# Stepwise mutation of a nanobody against the sporulation inhibitor of replication SirA

## Target and starting design

The target is SirA, the sporulation inhibitor of replication protein, from Sporolactobacillus; the chain used may be a single domain. Related SirA proteins restrain DNA replication as cells begin to form spores. The binder is a nanobody of 124 residues. All structures and outcomes described here are computed, not measured.

Target sequence: MRSYHIYLIKDSISEHYFGKEEKLFRLFKDCRSAQDKHLKEVMYRQVCYISHHLDVRRFGMQLQTACSFMPEYTYEDPIHYLKSRRPYSEAVLELRDRELKMTAQGTSDMEVTFFEVLRKLDGHFLAIDFQRRQCAWLNPIKNADFLQSKVDLISRDSVH

Starting binder sequence: QVQLQESGGGLVQAGGSLKLSCTASGLTFSSYAMGWFRQIARKKREFVASISSSDGSTNYLDSVKGRFIISRDDAKNTLYLQMNSLKPEDTAVYYCAANPYDLILPGEEFFLYWGQGTQVTVSS

Both chains are numbered sequentially as shown, so binder numbers may differ from antibody schemes.

The starting design was modelled against a largely helical face of the target, using its second and third binding loops. In the second loop, Ser52 and Ser54 hydrogen-bonded to target Lys23, and Asp55 formed a salt bridge with target Lys20. The third loop did most of the work. Its Asp102 paired with target Lys23, Tyr101 lay against target Leu27, Asp30 and Met43, and Leu105, Pro106 and Phe110 gathered around target Tyr49. Each design below changed the working design, meaning the best one so far.

## Serine 52 to arginine

Ser52, in the second loop, hydrogen-bonded to target Lys23. The mutation put a long, positively charged side chain there. It was predicted to weaken binding greatly, and the working design was kept. Arg52 had no reliably modelled position. Repulsion between two positive charges, arginine and target Lys23, is a likely reason.

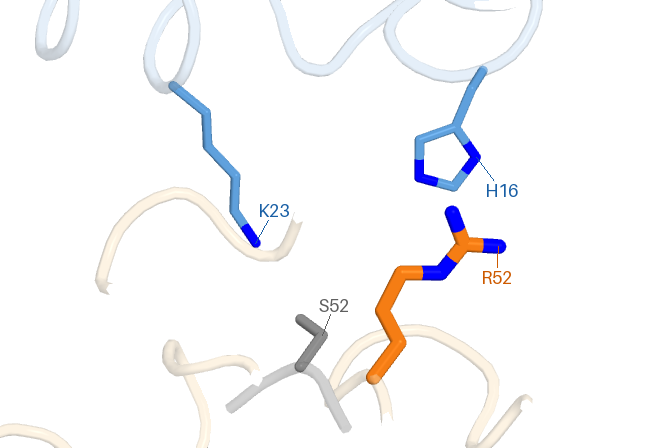
Serine 52 (gray) to arginine (orange), with target His16 and Lys23 in blue. In every panel, a dashed line is a polar contact in that particular model; the description keeps to bonds found in a majority of the models.

## Leucine 112 to arginine

Leu112, late in the third loop, made only slight contact with target His38, Leu39 and Val42. With arginine in its place, the modelled interaction became far weaker, so leucine stayed. The new side chain could not be placed with confidence. Arginine's charge probably sits poorly beside the nonpolar Leu39 and Val42 of the target.

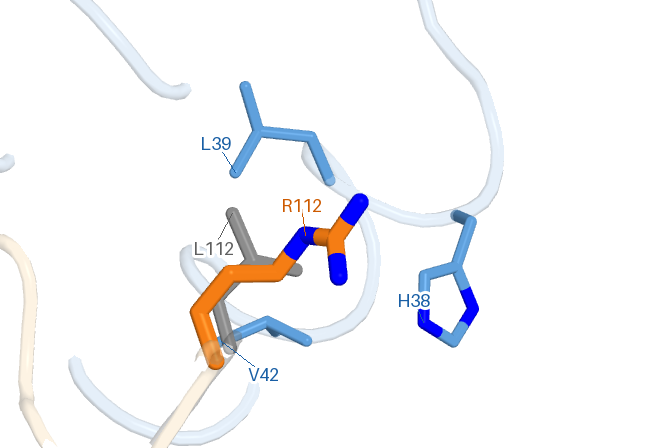
Leucine 112 to arginine, near target His38, Leu39 and Val42.

## Isoleucine 104 to glycine

Ile104, in the middle of the third loop, hydrogen-bonded to target Tyr17 through its backbone. Glycine keeps a backbone but has no side chain. The design was predicted to bind much more weakly and was set aside. Residue 104 no longer had a dependable modelled position, perhaps because glycine leaves the loop more flexible.

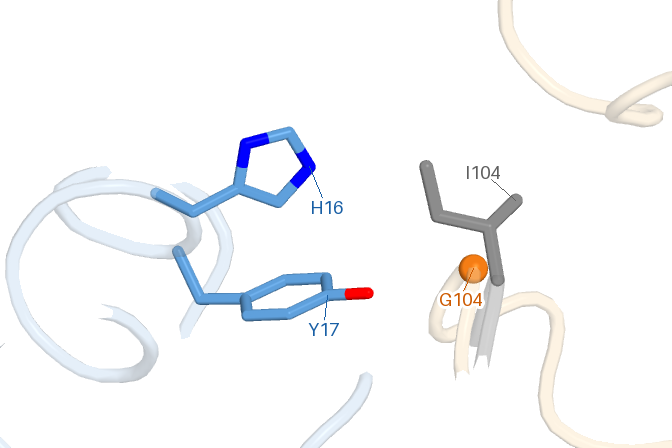
Isoleucine 104 to glycine, with target His16 and Tyr17.

## Proline 100 to arginine

Pro100, near the start of the third loop, lightly touched target Leu39 and Gln46. Arginine was predicted to be harmful here, plainly though not drastically, and proline was retained. Arg100 was not confidently placed. Losing proline's rigidity may have unsettled the loop, though the contacts alone do not prove it.

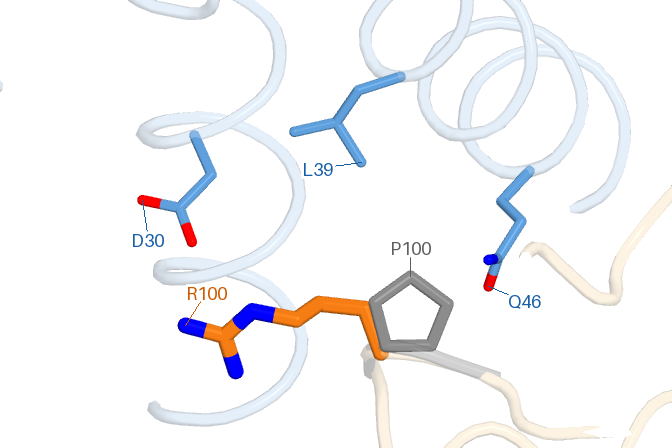
Proline 100 to arginine, with target Asp30, Leu39 and Gln46.

## Phenylalanine 110 to leucine

Phe110 lay against target Arg45, Gln46 and Tyr49, and its backbone hydrogen-bonded to Gln46. Leucine is also nonpolar but lacks the aromatic ring. The mutation was predicted to be harmless, with essentially no change in binding, and was not carried forward. Leu110 kept all of those contacts. Nearby, Tyr101 gained contact with target Gln46 while Leu105 lost it. Similar greasiness at position 110 may explain the tolerance.

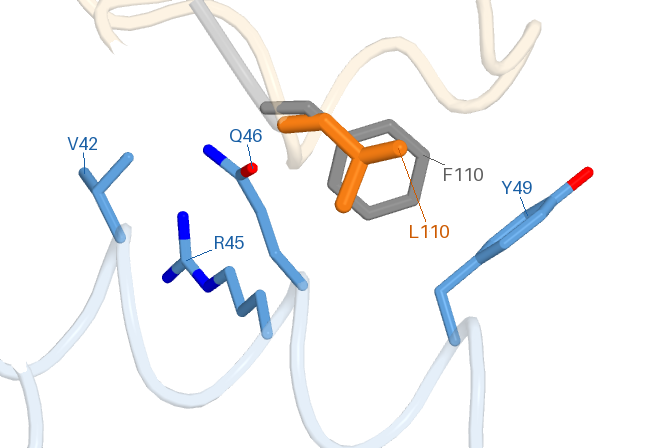
Phenylalanine 110 to leucine, with target Val42, Arg45, Gln46 and Tyr49.

## Isoleucine 104 to leucine

This design returned to Ile104, whose backbone bonded to target Tyr17. Leucine has the same number of atoms, branched one carbon further out. The modelled interaction became clearly stronger, and Leu104 joined the working design. The backbone hydrogen bond to Tyr17 was unchanged and no new contact appeared, so the contacts do not explain the gain.

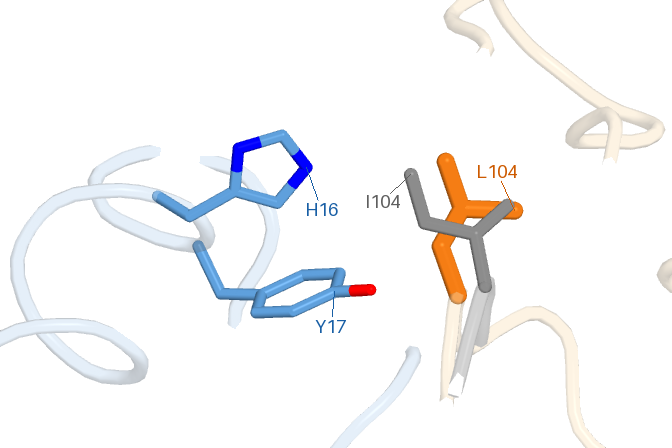
Isoleucine 104 to leucine, with target His16 and Tyr17.

## Methionine 34 to valine with leucine 105 to phenylalanine

Met34, in the first loop, had no steady contact with the target. Leu105, in the third, rested on target Gln46 and Tyr49. Together the two mutations were predicted to weaken binding severely, and neither was kept. Both new residues lacked a trustworthy position. Phenylalanine's extra bulk may have been hard to fit, but the two changes were never separated.

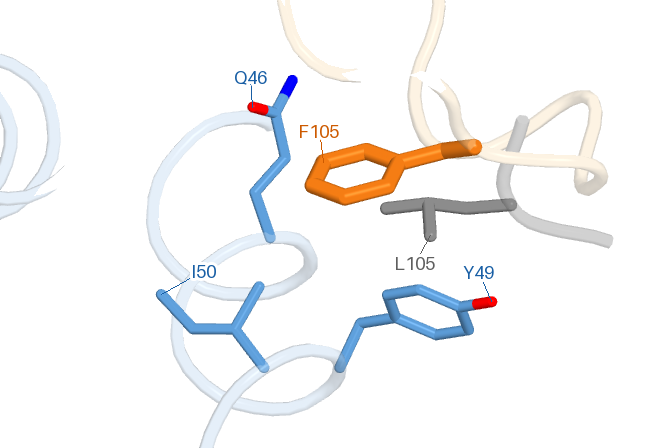
Leucine 105 to phenylalanine, with target Gln46, Tyr49 and Ile50.

## Asparagine 99 to leucine with aspartate 102 to glutamine

Asn99 hydrogen-bonded to target Gln46, and Asp102 both lay against target Lys23 and formed a salt bridge with it. The double mutant was predicted to bind far more weakly, and the working design stood. Leu99 only grazed Gln46; Gln102 still touched Lys23 but, being uncharged, had no salt bridge. Other polar links vanished too: Ser54 to Lys23, Asp55 to Lys20 and Tyr101 to Asp30. Leu112 gained contact with target His38. Lost polar pairing is the probable cause, with the share of each mutation unknown.

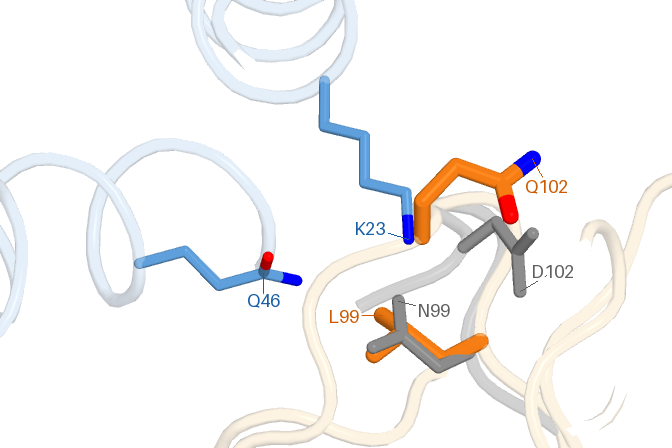
Asparagine 99 to leucine and aspartate 102 to glutamine, with target Lys23 and Gln46; the old binder is laid onto the new pose.

## Proline 106 to alanine

Pro106 lay against target Tyr49. Alanine is smaller and lacks proline's ring. This mutation was predicted to be very harmful, so proline remained. Ala106 had no well-defined modelled position. Less surface to offer Tyr49, and a less rigid loop, would both fit the result.

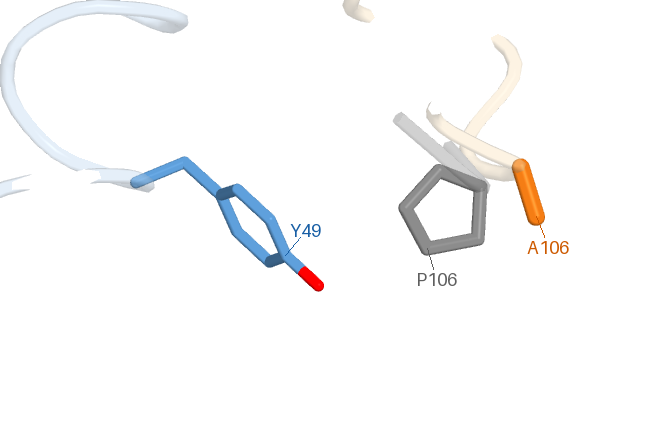
Proline 106 to alanine, with target Tyr49.

## Tyrosine 101 to methionine with phenylalanine 110 to tyrosine

In the working design, Tyr101 touched target Arg26, Leu27, Asp30, Met43 and Gln46 and hydrogen-bonded to Asp30. Phe110 covered target Arg45, Gln46 and Tyr49. The pair of mutations was predicted to strengthen binding by a large margin, and both were carried forward. Met101 gave up the hydrogen bond and Arg26 but kept the other four neighbours, while Tyr110 preserved every contact of Phe110. Pro100 now reached target Leu39 and Val42, and Leu112 reached His38; Ser54 lost its bond to Lys23. Better nonpolar contact around Leu39 and Val42 may have helped, but the credit cannot be divided between the mutations.

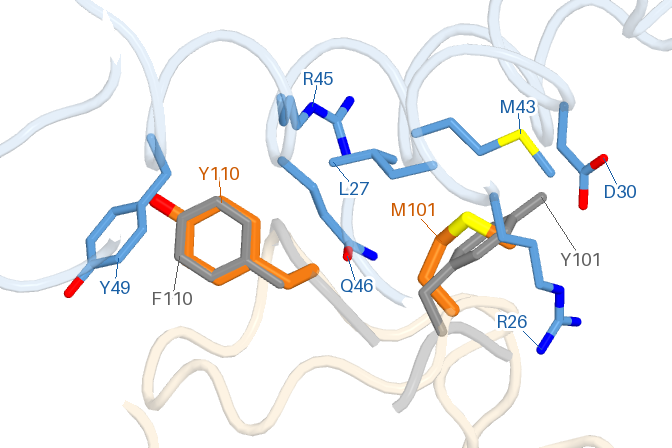
Tyrosine 101 to methionine and phenylalanine 110 to tyrosine, with target Arg26, Leu27, Asp30, Met43, Arg45, Gln46 and Tyr49.

## Proline 100 to aspartate with methionine 101 to isoleucine

Pro100 now lay on target Leu39 and Val42, and Met101 on Leu27, Asp30, Met43 and Gln46. Changing both made the modelled interaction much weaker, and the working design was unchanged. Asp100 came close to target Asp30, which has the same charge, so repulsion is a likely contributor. Ile101 touched Arg26 but lost Gln46. Ser54 regained its bond to Lys23, and Leu112 lost His38. Isoleucine's own effect remains unknown.

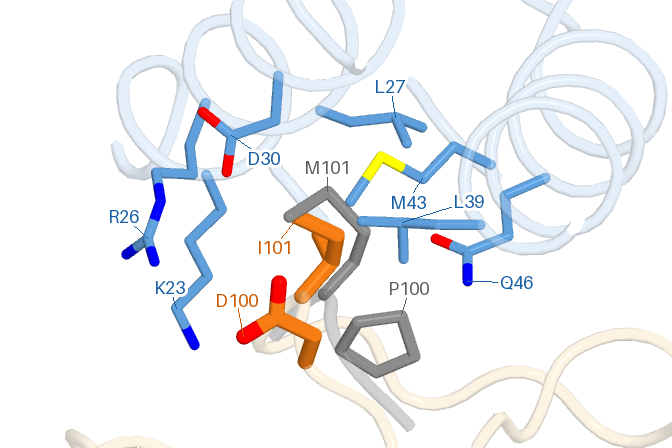
Proline 100 to aspartate and methionine 101 to isoleucine, with target Lys23, Arg26, Leu27, Asp30, Leu39, Met43 and Gln46.

## Proline 100 to valine

Here Pro100, resting on target Leu39 and Val42, was replaced alone by another nonpolar residue. Binding was predicted to be much weaker, and proline was kept. Val100 held on to Leu39 but not Val42, and Asp102 and Leu103 no longer lay against target Lys23. Since valine is nonpolar too, the loss of proline's stiffness is a reasonable suspect.

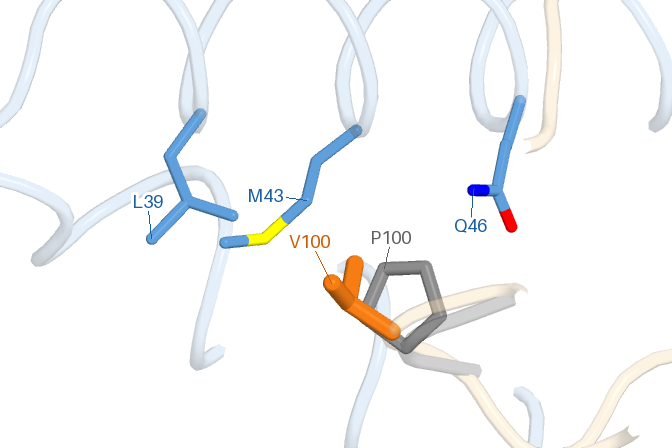
Proline 100 to valine, with target Leu39, Met43 and Gln46; the old binder is laid onto the new pose.

## Leucine 103 to methionine

Leu103 touched target Tyr17, Lys23 and Leu27. Methionine was predicted to be neutral, leaving binding about the same, and leucine stayed in place. Met103 kept Tyr17 and Lys23 and exchanged Leu27 for Leu24. One nonpolar neighbour replaced another, which fits the flat result.

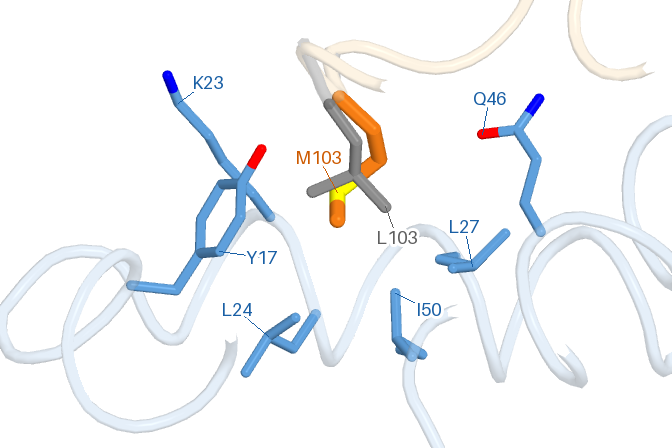
Leucine 103 to methionine, with target Tyr17, Lys23, Leu24, Leu27, Gln46 and Ile50.

## Asparagine 99 to serine with proline 100 to tyrosine

Asn99 hydrogen-bonded to target Gln46, and Pro100 covered target Leu39 and Val42. The combination was predicted to be strongly harmful and was dropped. Ser99 kept the bond to Gln46. Tyr100 touched target Arg26, Leu27, Asp30 and Met43 and bonded to Asp30, but the whole binder shifted. Met101 moved from Asp30 and Met43 to Tyr17, and Asp55 lost its salt bridge with Lys23, although Ser53 now bonded to Lys23 and Ser54 touched Lys20. The bulky tyrosine probably displaced its neighbours, though the two mutations were not tested apart.

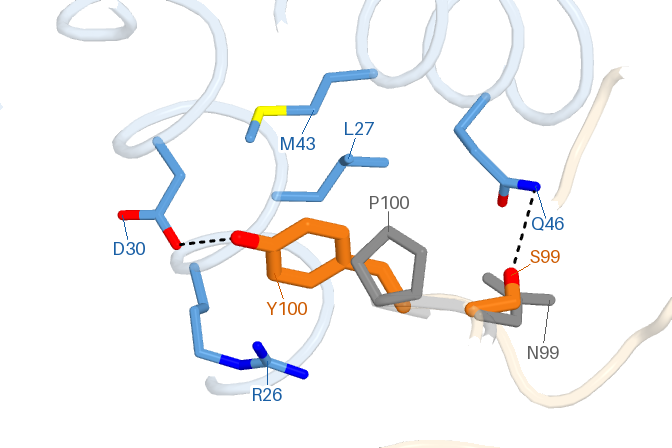
Asparagine 99 to serine and proline 100 to tyrosine, with target Arg26, Leu27, Asp30, Met43 and Gln46; the old binder is laid onto the new pose.

## Serine 57 to aspartate

Ser57, at the edge of the second loop, made only passing contact with target Lys20. Aspartate brought a negative charge. Predicted binding was practically unchanged, and serine was kept. Asp57 formed a salt bridge with Lys20 and a hydrogen bond to target His16, yet these brought no predicted benefit. The contacts do not show why.

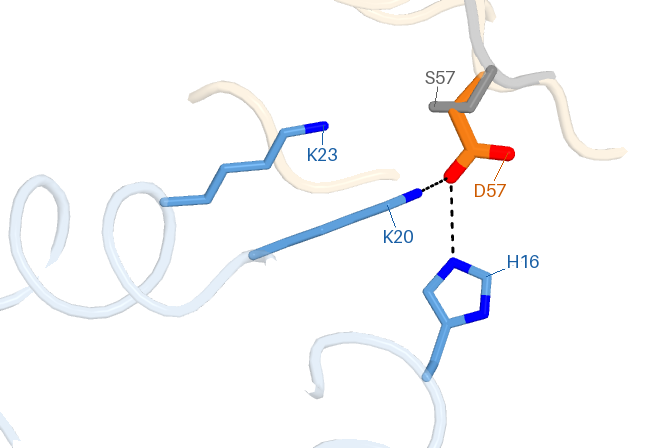
Serine 57 to aspartate, with target His16, Lys20 and Lys23.

## Tyrosine 110 to aspartate

Tyr110 lay on target Arg45, Gln46 and Tyr49, with its backbone bonded to Gln46. Aspartate was predicted to weaken binding greatly, and tyrosine remained. Asp110 had no confident position. A small charged group probably cannot replace the broad contact made by a larger side chain.

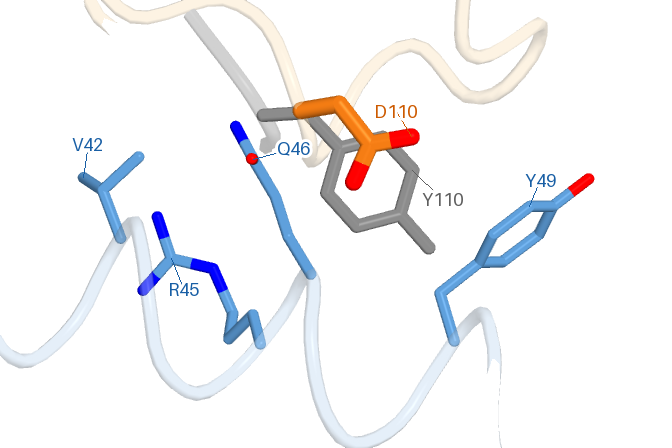
Tyrosine 110 to aspartate, with target Val42, Arg45, Gln46 and Tyr49.

## The final design

The best design overall carries three mutations from the start: isoleucine 104 to leucine, tyrosine 101 to methionine and phenylalanine 110 to tyrosine. It is predicted to bind far more tightly than the starting design, with a confidently modelled interface.

Final binder sequence: QVQLQESGGGLVQAGGSLKLSCTASGLTFSSYAMGWFRQIARKKREFVASISSSDGSTNYLDSVKGRFIISRDDAKNTLYLQMNSLKPEDTAVYYCAANPMDLLLPGEEYFLYWGQGTQVTVSS

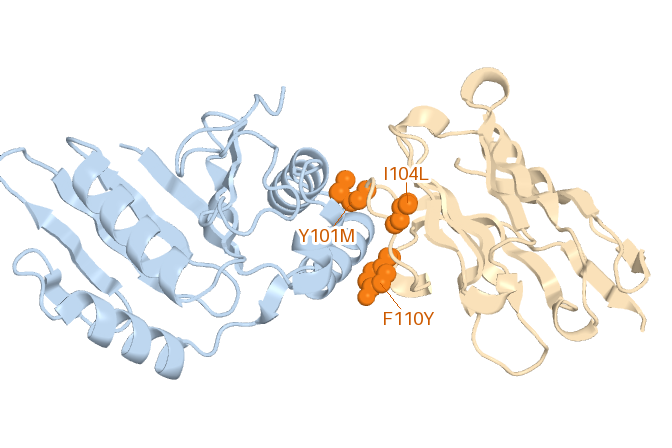
The whole final complex, target pale blue and binder pale orange, with the changed residues Met101, Leu104 and Tyr110 as orange spheres.

## What this target wants from a binder

The predictions favor a third loop that is mostly nonpolar, with a few well-placed polar groups. Leucine at 112 and proline at 100 suit target Leu39 and Val42. Every replacement of Pro100 was predicted to be harmful, although two of the four came with a second mutation. Pro106 also looks worth keeping against target Tyr49.

Position 110 needs a sizeable side chain over Arg45, Gln46 and Tyr49: phenylalanine and leucine scored alike, tyrosine came with a gain it shared with Met101, and aspartate failed. At 104, leucine was favored over isoleucine, and glycine was poor. Position 103 accepts leucine or methionine. Leucine at 105 is the safer choice, though phenylalanine was tried only alongside another change.

Target Lys20 and Lys23 call for negative charge, supplied by Asp55 and Asp102, while Asn99 bonds to Gln46. The case for Asn99 and Asp102 rests on paired mutations, and Asp57 shows that an added salt bridge need not help. The predictions advise against positive charge at 52, near Lys23, and against charged side chains at 100, 110 and 112.